Scientist: A tyrosine stands out at this site, touching both the framework and CDR3 of our starting nanobody. The target is a flavin reductase from Eubacteriales, possibly just one domain.

Target sequence: MERTATQCITYGLYMLSTVWEKKANGCIIDTCMQISHEPVQIAIAVSNQSYTCELLKKSGIFAVSILDETCTFETIKHFGYQSGRDVDKMKTLELPVNEQGIPYLGWQSVAMLGATVTEKISCGSHTLFIGTVIKSKILSEKAPLTYAEYQRRVKMYT

Starting nanobody: QVQLQESGGGLVQAGGSLRLSCAASEHTISTSAMGWFRQAPGKEREFVAAIDWNGGTTYYADSVKGRFTISRDNAKRTQYLQMSSLKPEDTAVYYCAAYSPGSRMVFADNIAYWGQGTQVTVSS

This is the structural model for those sequences.
């Protein structure tokens, strides 16, 4: 059996977060890219079924924590394998909060990008959000974690 | 709409084994990752295991790694969870899940379909 052609696309790995009326959530995505240098804009694709998408549509703000090579399975399982509809993922951790009031992953991350949504586009199962980056912070000098490296680690672990 | 049907739950003594099955109503599931979640009384639903569409990559919660094995038979549109060395802490309702077709990762936000659940009870 062969993988589909779309599985050949190269992706990073990120913790996407937002906050709306004191409700916060974060999830793992691989669909983040810079689409403009002036203004600095990034695009993210978020599953329509996710709690993070629901909050983000209301809040119009988000943060992306660019995961680094030290990111653990525990972190990815916590934010990725659970739904914020079932679990308050943020309450059990002491996450730093950026100037927009958004919790972000201050460890196991290369950088944090805080953005304000300027456009959203319905794309079938996902919504594409375009945001202008208004806050940014370098958190470490470590290499970013890619989707491919994460998959290699999962296969070695199992 | 895809329908998922679990089977194989029941009562088993600690140290025993059970095999759960989850059958899908449509062949389109053969391009989807599939997984298992469980919910004990008074607890949050938690991830147990997942398997990609072609069976090449498996994922396990730390609490079950080494004791549970997930597998699939795409010709039968069925996935399986072989549970061994069962403990009272494994007592829960077990839910089958199917991820959106073409999803690269087994993240809960990408789950498109849930089964109705099957009870597993492990007695001491």
């Amino acid at each position: 059996m062969e993988r589909t052609a779309t599985q050949c696309i190269t992706y990073g790995l990120y913790m996407l977060s937002t906050v709306w009326e004191k409700k916060a959530n974060g999830c793992i995505i691989d669909t983040c890219m810079q689409i403009s240098h002036e203004p600095v804009q990034i695009a993210i694709a978020v599953s329509n079924q996710s709690y993070t998408c629901e909050l983000l549509k209301k809040s119009g703000i988000f943060a992306v924590s660019i995961l680094d090579e030290t990111c653990t399975f525990e972190t990815i399982k916590h934010f990725g394998y659970q739904s914020g509809r079932d679990v308050d993922k943020m309450k059990t951790l002491e996450l730093p909060v950026n100037e927009q009031g958004i919790p972000y992953l201050g460890w196991q991350s290369v950088a944090m990008l805080g953005a304000t949504v300027t456009e959203k586009i319905s794309c079938g199962s996902h919504t594409l959000f375009i945001g202008t980056v208004i806050k940014s912070k370098i958190l470490s000098e470590k290499a970013p974690l890619t989707y491919a490296e994460y998959q290699r680690r999962v296969k070695m672990y199992t | 709409q895809v329908q998922l049907q679990e089977s194989g739950g029941g009562l088993v003594q600690a140290g025993g084994s059970l095999r759960l099955s989850c059958a899908a109503s449509e062949h389109t599931i053969s391009t989807s990752a599939m997984g298992w979640f469980r919910q004990a009384p008074g607890k949050e639903r938690e991830f147990v295991a997942a398997i990609d569409w072609n069976g090449g990559t498996t994922y396990y919660a730390d609490s079950v790694k080494g004791r549970f094995t997930i597998s699939r038979d795409n010709a039968k549109r069925t996935q399986y969870l072989q549970m061994s060395s069962l403990k009272p802490e494994d007592t829960a309702v077990y839910y089958c899940a199917a991820y959106s077709p073409g999803s690269r990762m087994v993240f809960a936000d990408n789950i498109a379909y849930w089964g109705q659940g099957t009870q597993v009870t492990v007695s001491s």

Colleague: That is the target's Y81, numbering sequentially along each chain rather than by an antibody scheme. All the structures and outcomes we discuss are computed, not measured. Mutations are always in the nanobody, and each step is compared with the incumbent, the best design so far.

Scientist: Take T58V with A112S. T58 in CDR2 grazes target V154 and T158, and A112 in CDR3 grazes target Q49. Would dropping this pair mean missing a better binder?

Colleague: No, predicted binding is about the same, so the incumbent stays. V58 rests against target T158, while S112 still only brushes Q49. These peripheral positions seem to tolerate small substitutions.

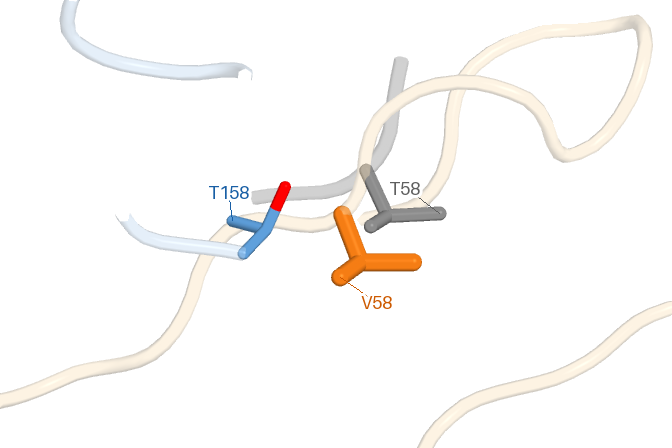
T58V beside target T158, with the old side chain gray, the new one orange and target residues blue. Here and below, any dashes link polar atoms that lie close in one sampled model; some don't hold up in repeat predictions, and the text doesn't count them.

Scientist: Next, Y59T with I111T. Y59 in CDR2 hydrogen-bonds to target Q151 and leans on V154; I111 in CDR3 skims target Q49. Does this raise binding?

Colleague: It doesn't; predicted binding falls sharply, and no reliable pose emerges. Threonine is probably too short to replace the tyrosine against that helix, though I111T may contribute.

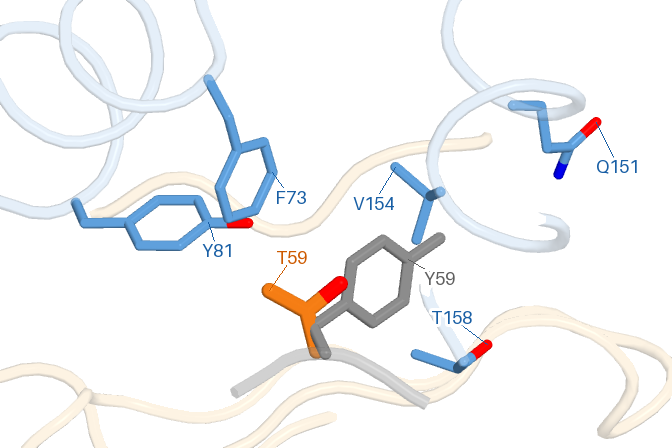
Y59T with target Y81, Q151 and V154.

Scientist: T57W comes with A108E. T57 in CDR2 lightly touches target Q151, V154 and K155. A108 in CDR3 shares a backbone hydrogen bond with target G80 and nestles against Y81 and Q82. Is binding raised, lowered or preserved?

Colleague: Greatly lowered, by prediction, with no dependable pose. Glutamate may crowd a close backbone approach and put negative charge near target D86. The bulky tryptophan could also interfere.

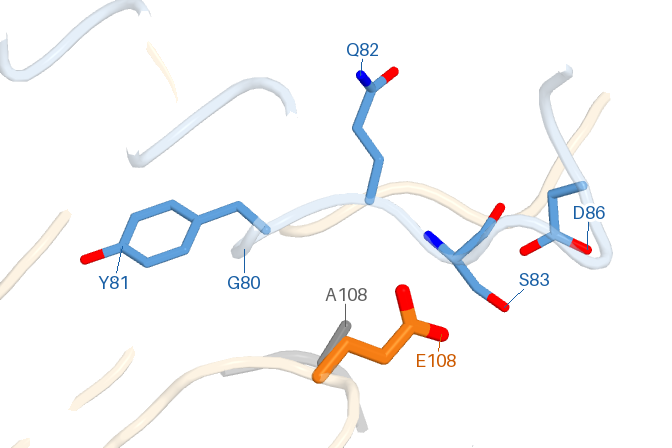
A108E with target G80, Y81, Q82 and D86.

Scientist: Now T57N, V106P and F107R. T57 has those light contacts. In CDR3, V106 brushes target Y81, and F107 sits against target I28, I76, G80 and Y81. Is complex formation favored or disfavored?

Colleague: Strongly disfavored in the prediction, which leaves the pose uncertain. Arginine brings charge into a largely hydrophobic patch, and proline constrains the loop's backbone. Either could hurt, and neither can be separated from T57N.

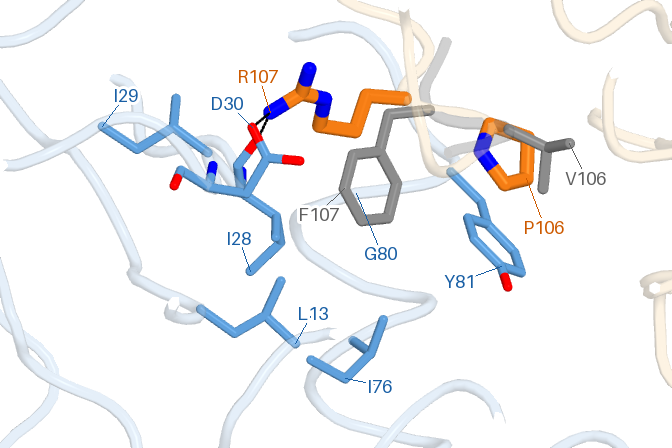
F107R and V106P with target I28, I76, G80 and Y81.

Scientist: N54 in CDR2 just reaches target M1, and S103 in CDR3 has no lasting contact. Verdict on N54D with S103Q?

Colleague: Neutral, as predicted, so neither is kept. D54 lies against target M1 and Q103 grazes target H126. Such fringe contacts apparently add little.

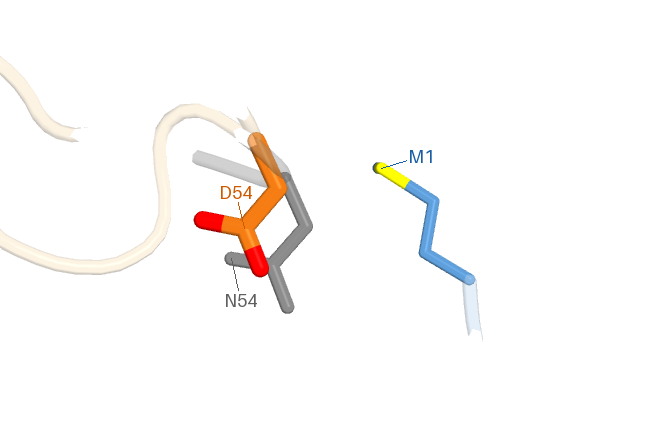
N54D beside target M1.

Scientist: Consider Y59F with D109G. Y59 holds target Q151 and V154. D109 in CDR3 rests on target C27 and S50, and its backbone hydrogen-bonds to S47. Which binds more strongly, variant or incumbent?

Colleague: The incumbent, by a wide predicted margin. The variant has no trustworthy pose. Phenylalanine lacks the hydroxyl for bonding to Q151, while glycine removes a side chain and may loosen the backbone facing S47.

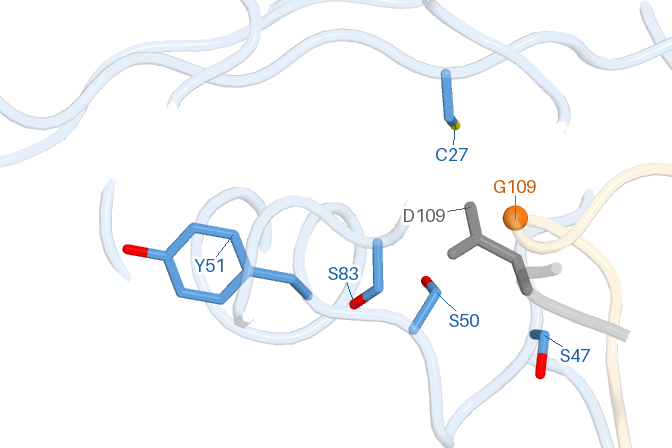
D109G with target C27, S47 and S50.

Scientist: The next step combines T57G, F107L and A112D. T57 and A112 touch the target only lightly, while F107 occupies the patch around target I28. Would I miss a better binder by skipping it?

Colleague: No, predicted binding declines steeply, and the pose is unresolved. Leucine is hydrophobic but may not fill the space as a flat ring does. The other mutations cloud that reading.

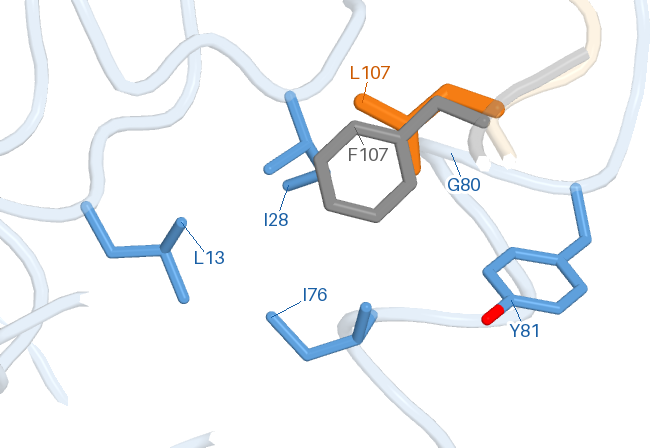
F107L with target I28, I76, G80 and Y81.

Scientist: Y59F returns, now with A112V. Y59 has its hydrogen bond to target Q151, and A112 its faint contact with target Q49. Say whether binding rises.

Colleague: It doesn't; it is predicted to fall, without a convincing pose. The drop is smaller than when Y59F came with D109G, hinting that the glycine has its own cost. The missing hydroxyl may matter here, but so may the branched valine.

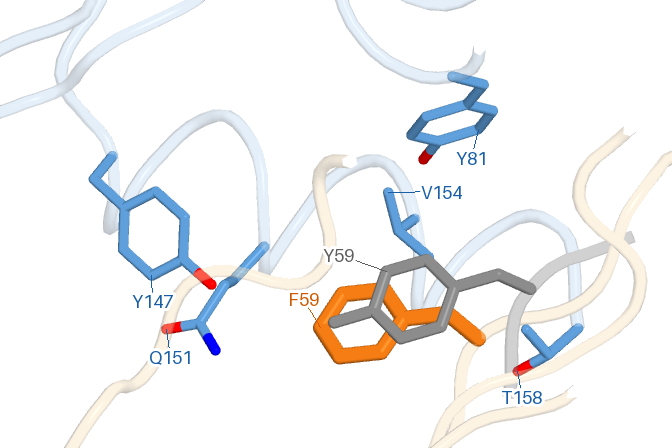
Y59F with target Y81, Q151 and V154.

Scientist: What about F107L with A108G? These neighbors both touch target G80 and Y81, with F107 also reaching I28 and I76, and A108 reaching Q82. Does the pair raise, lower or preserve binding?

Colleague: It lowers predicted binding, and the placement is unreliable. Both side chains shrink, so I suspect a looser fit around target Y81. Glycine could keep the backbone bond but has no methyl group to contribute.

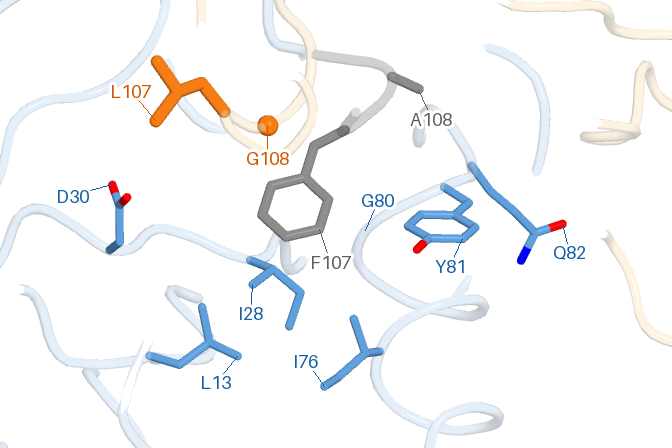
F107L and A108G laid onto the incumbent's pose, with target I28, G80, Y81 and Q82.

Scientist: Then Y59L with D109G. Y59 meets target Q151 and V154, and D109 meets target C27, S47 and S50. Does this favor the complex?

Colleague: It is heavily disfavored in the prediction, with no settled pose. Leucine offers neither ring nor hydroxyl. Both steps containing D109G fare very poorly, but both also replace Y59, so the blame remains shared.

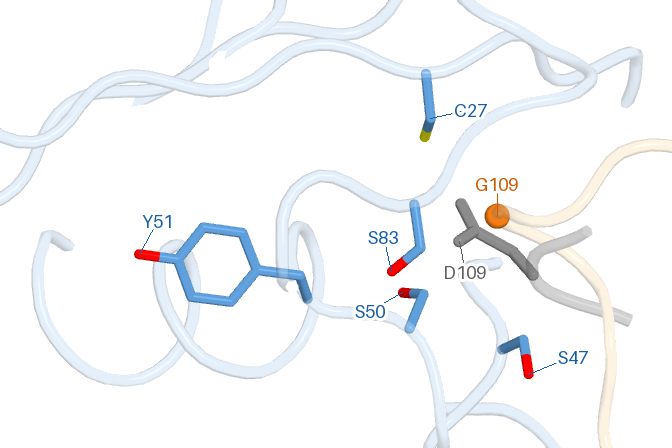
D109G with target C27, S47, S50 and Y51.

Scientist: Here are S32Y, M105G and V106I. S32 in CDR1 makes no steady contact. M105 in CDR3 lies against target L13, D30 and Y147, and V106 skims target Y81. Your verdict?

Colleague: Beneficial, by prediction, and all three enter the new incumbent. G105 gives up the methionine contacts but hydrogen-bonds through its backbone to target Y147. I106 presses against target Y81, Y32 makes no steady contact, and F107 loses target I76. Glycine may let the loop settle while isoleucine covers more of the tyrosine, though no mutation can be credited alone.

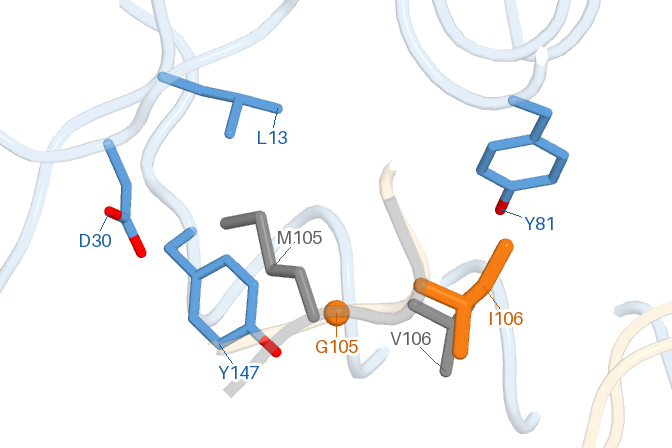
M105G and V106I with target L13, D30, Y81 and Y147.

Scientist: On that background, take G102S with F107L. G102 in CDR3 has no regular contact, and F107 now touches target I28, G80, Y81 and Y150. How does the variant rank against the incumbent?

Colleague: The incumbent is predicted to bind far more strongly, and the variant finds no credible pose. The ring again looks important, although serine might also restrict a turn that glycine allows.

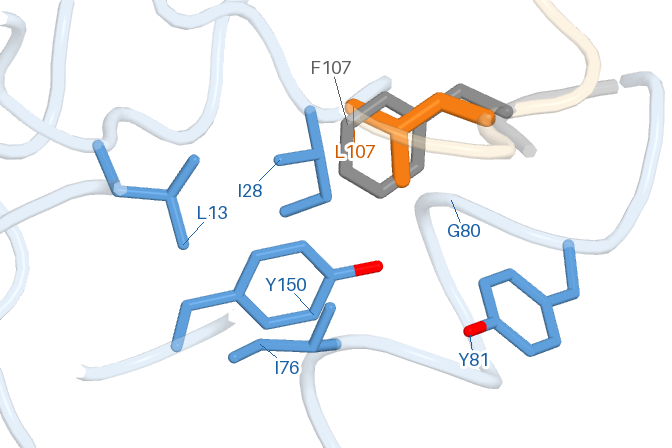
F107L with target I28, G80, Y81 and Y150.

Scientist: Neither T31 in CDR1 nor S100 in CDR3 touches the target consistently. If I set aside T31R with S100R, do I miss a better binder?

Colleague: Yes, keep it; predicted binding improves, making this the incumbent. R100 brushes target Q49 and S125, R31 has no steady partner, and binder D109 gains a hydrogen bond to target S50. R100 might help position the loop, but these modest contacts don't fully explain the gain.

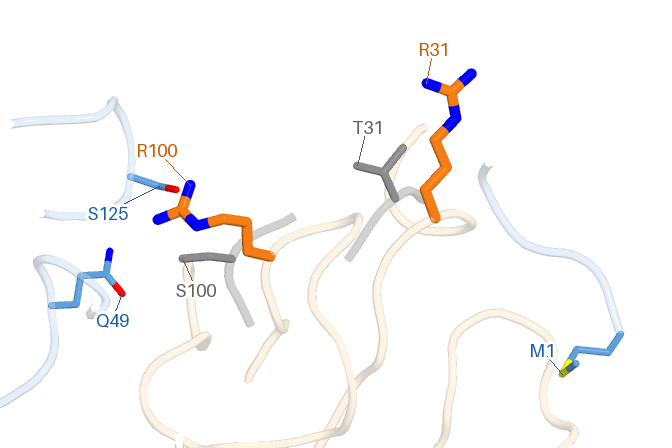
S100R and T31R with target M1, Q49 and S125.

Scientist: Now Y59P with F107L. In this incumbent, Y59 rests against target Y81 and V154, while F107 keeps I28, G80, Y81 and Y150. Does binding go up?

Colleague: No, it is predicted to drop a long way, with no clear pose. The pair removes aromatic rings that both touch target Y81, and proline may also distort the strand carrying it.

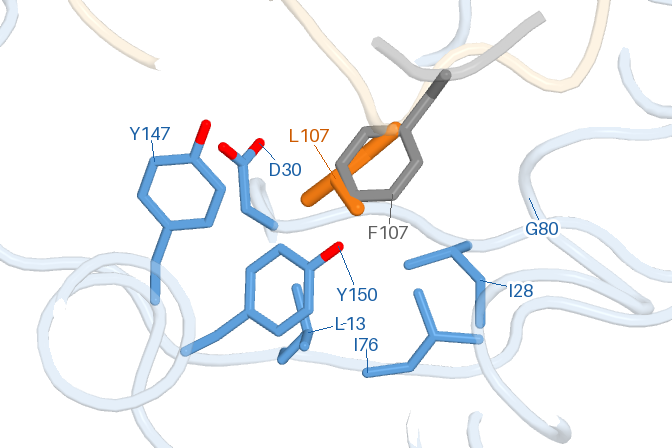
F107L with target I28, G80 and Y150.

Scientist: I106L is paired with A108Q. I106 touches target Y81. A108 keeps its backbone bond to target G80 and contacts Y81, Q82 and S83. Is binding raised, lowered or preserved?

Colleague: Lowered severely in the prediction, and the pose is doubtful. Glutamine is uncharged yet, like glutamate, appears in a much poorer variant, which suggests limited room at 108. Leucine's different branching could also spoil the fit.

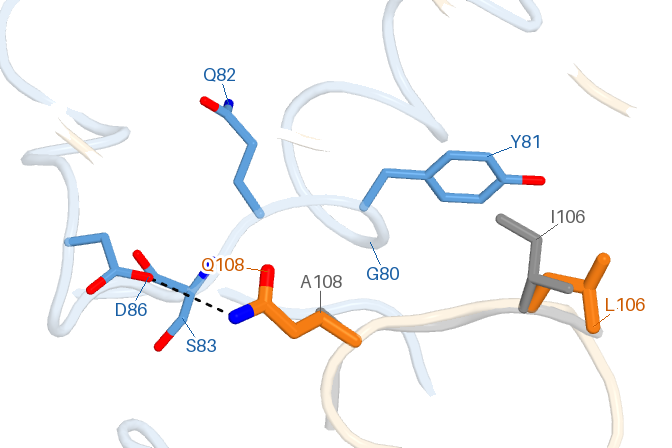
A108Q and I106L with target G80, Y81, Q82 and S83.

Scientist: G105M restores the methionine, alongside F107L. G105 bonds through its backbone to target Y147, and F107 contacts target I28, G80, Y81 and Y150. Is complex formation favored?

Colleague: It is predicted to be strongly disfavored. M105 spreads across target L13, I28, D30, Y147 and Y150, but L107 retains only G80. Binder R104 gains a backbone bond to target Y147, while binder R45 loses its salt bridge to target D86 and binder Y60 its backbone bond to target K77. Methionine seems to take over part of the ring's patch without compensating for it.

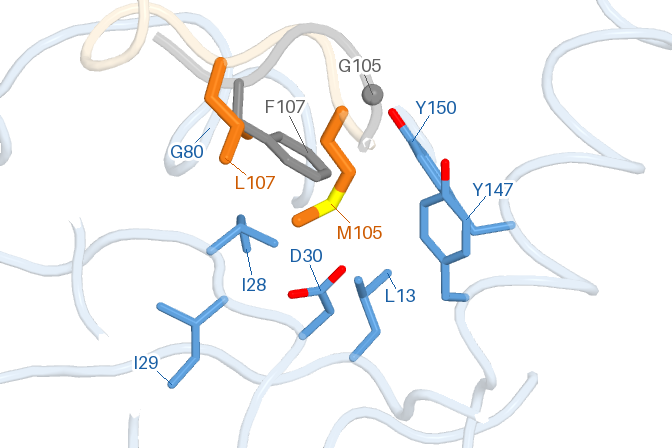
F107L and G105M with target I28, G80, Y147 and Y150.

Scientist: Which design comes out best overall?

Colleague: The one carrying T31R, S32Y, M105G, V106I and S100R. It is predicted to bind far better than the start, with moderate confidence in its interface.

Its sequence: QVQLQESGGGLVQAGGSLRLSCAASEHTISRYAMGWFRQAPGKEREFVAAIDWNGGTTYYADSVKGRFTISRDNAKRTQYLQMSSLKPEDTAVYYCAAYRPGSRGIFADNIAYWGQGTQVTVSS

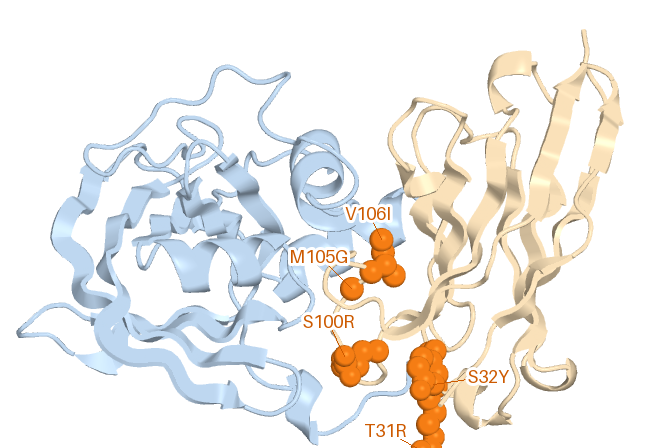
The final complex, with the target pale blue, the binder pale orange and side chains differing from the start as orange spheres.

Scientist: So what does this target want from a binder?

Colleague: The predictions favor surrounding target Y81 with hydrophobic side chains: binder F47, Y59, I106, F107 and A108. They prefer an aromatic ring at 107, reaching target I28 and Y150, tyrosine at 59, and a small alanine at 108, whose backbone bonds to target G80.

Polar contacts surround that center. Binder G105 bonds to target Y147, and binder D109 to target S47 and S50. Binder R104, R45 and D62 form salt bridges with target D30, D86 and K77 respectively, though those binder positions are never varied. The favored design also has arginines at 31 and 100 and tyrosine at 32, whose roles remain unclear.

The predictions argue against leucine or arginine at 107, long side chains or glycine at 108, glycine at 109, and replacing Y59. Since mutations always come in groups, each preference is an inference from combinations.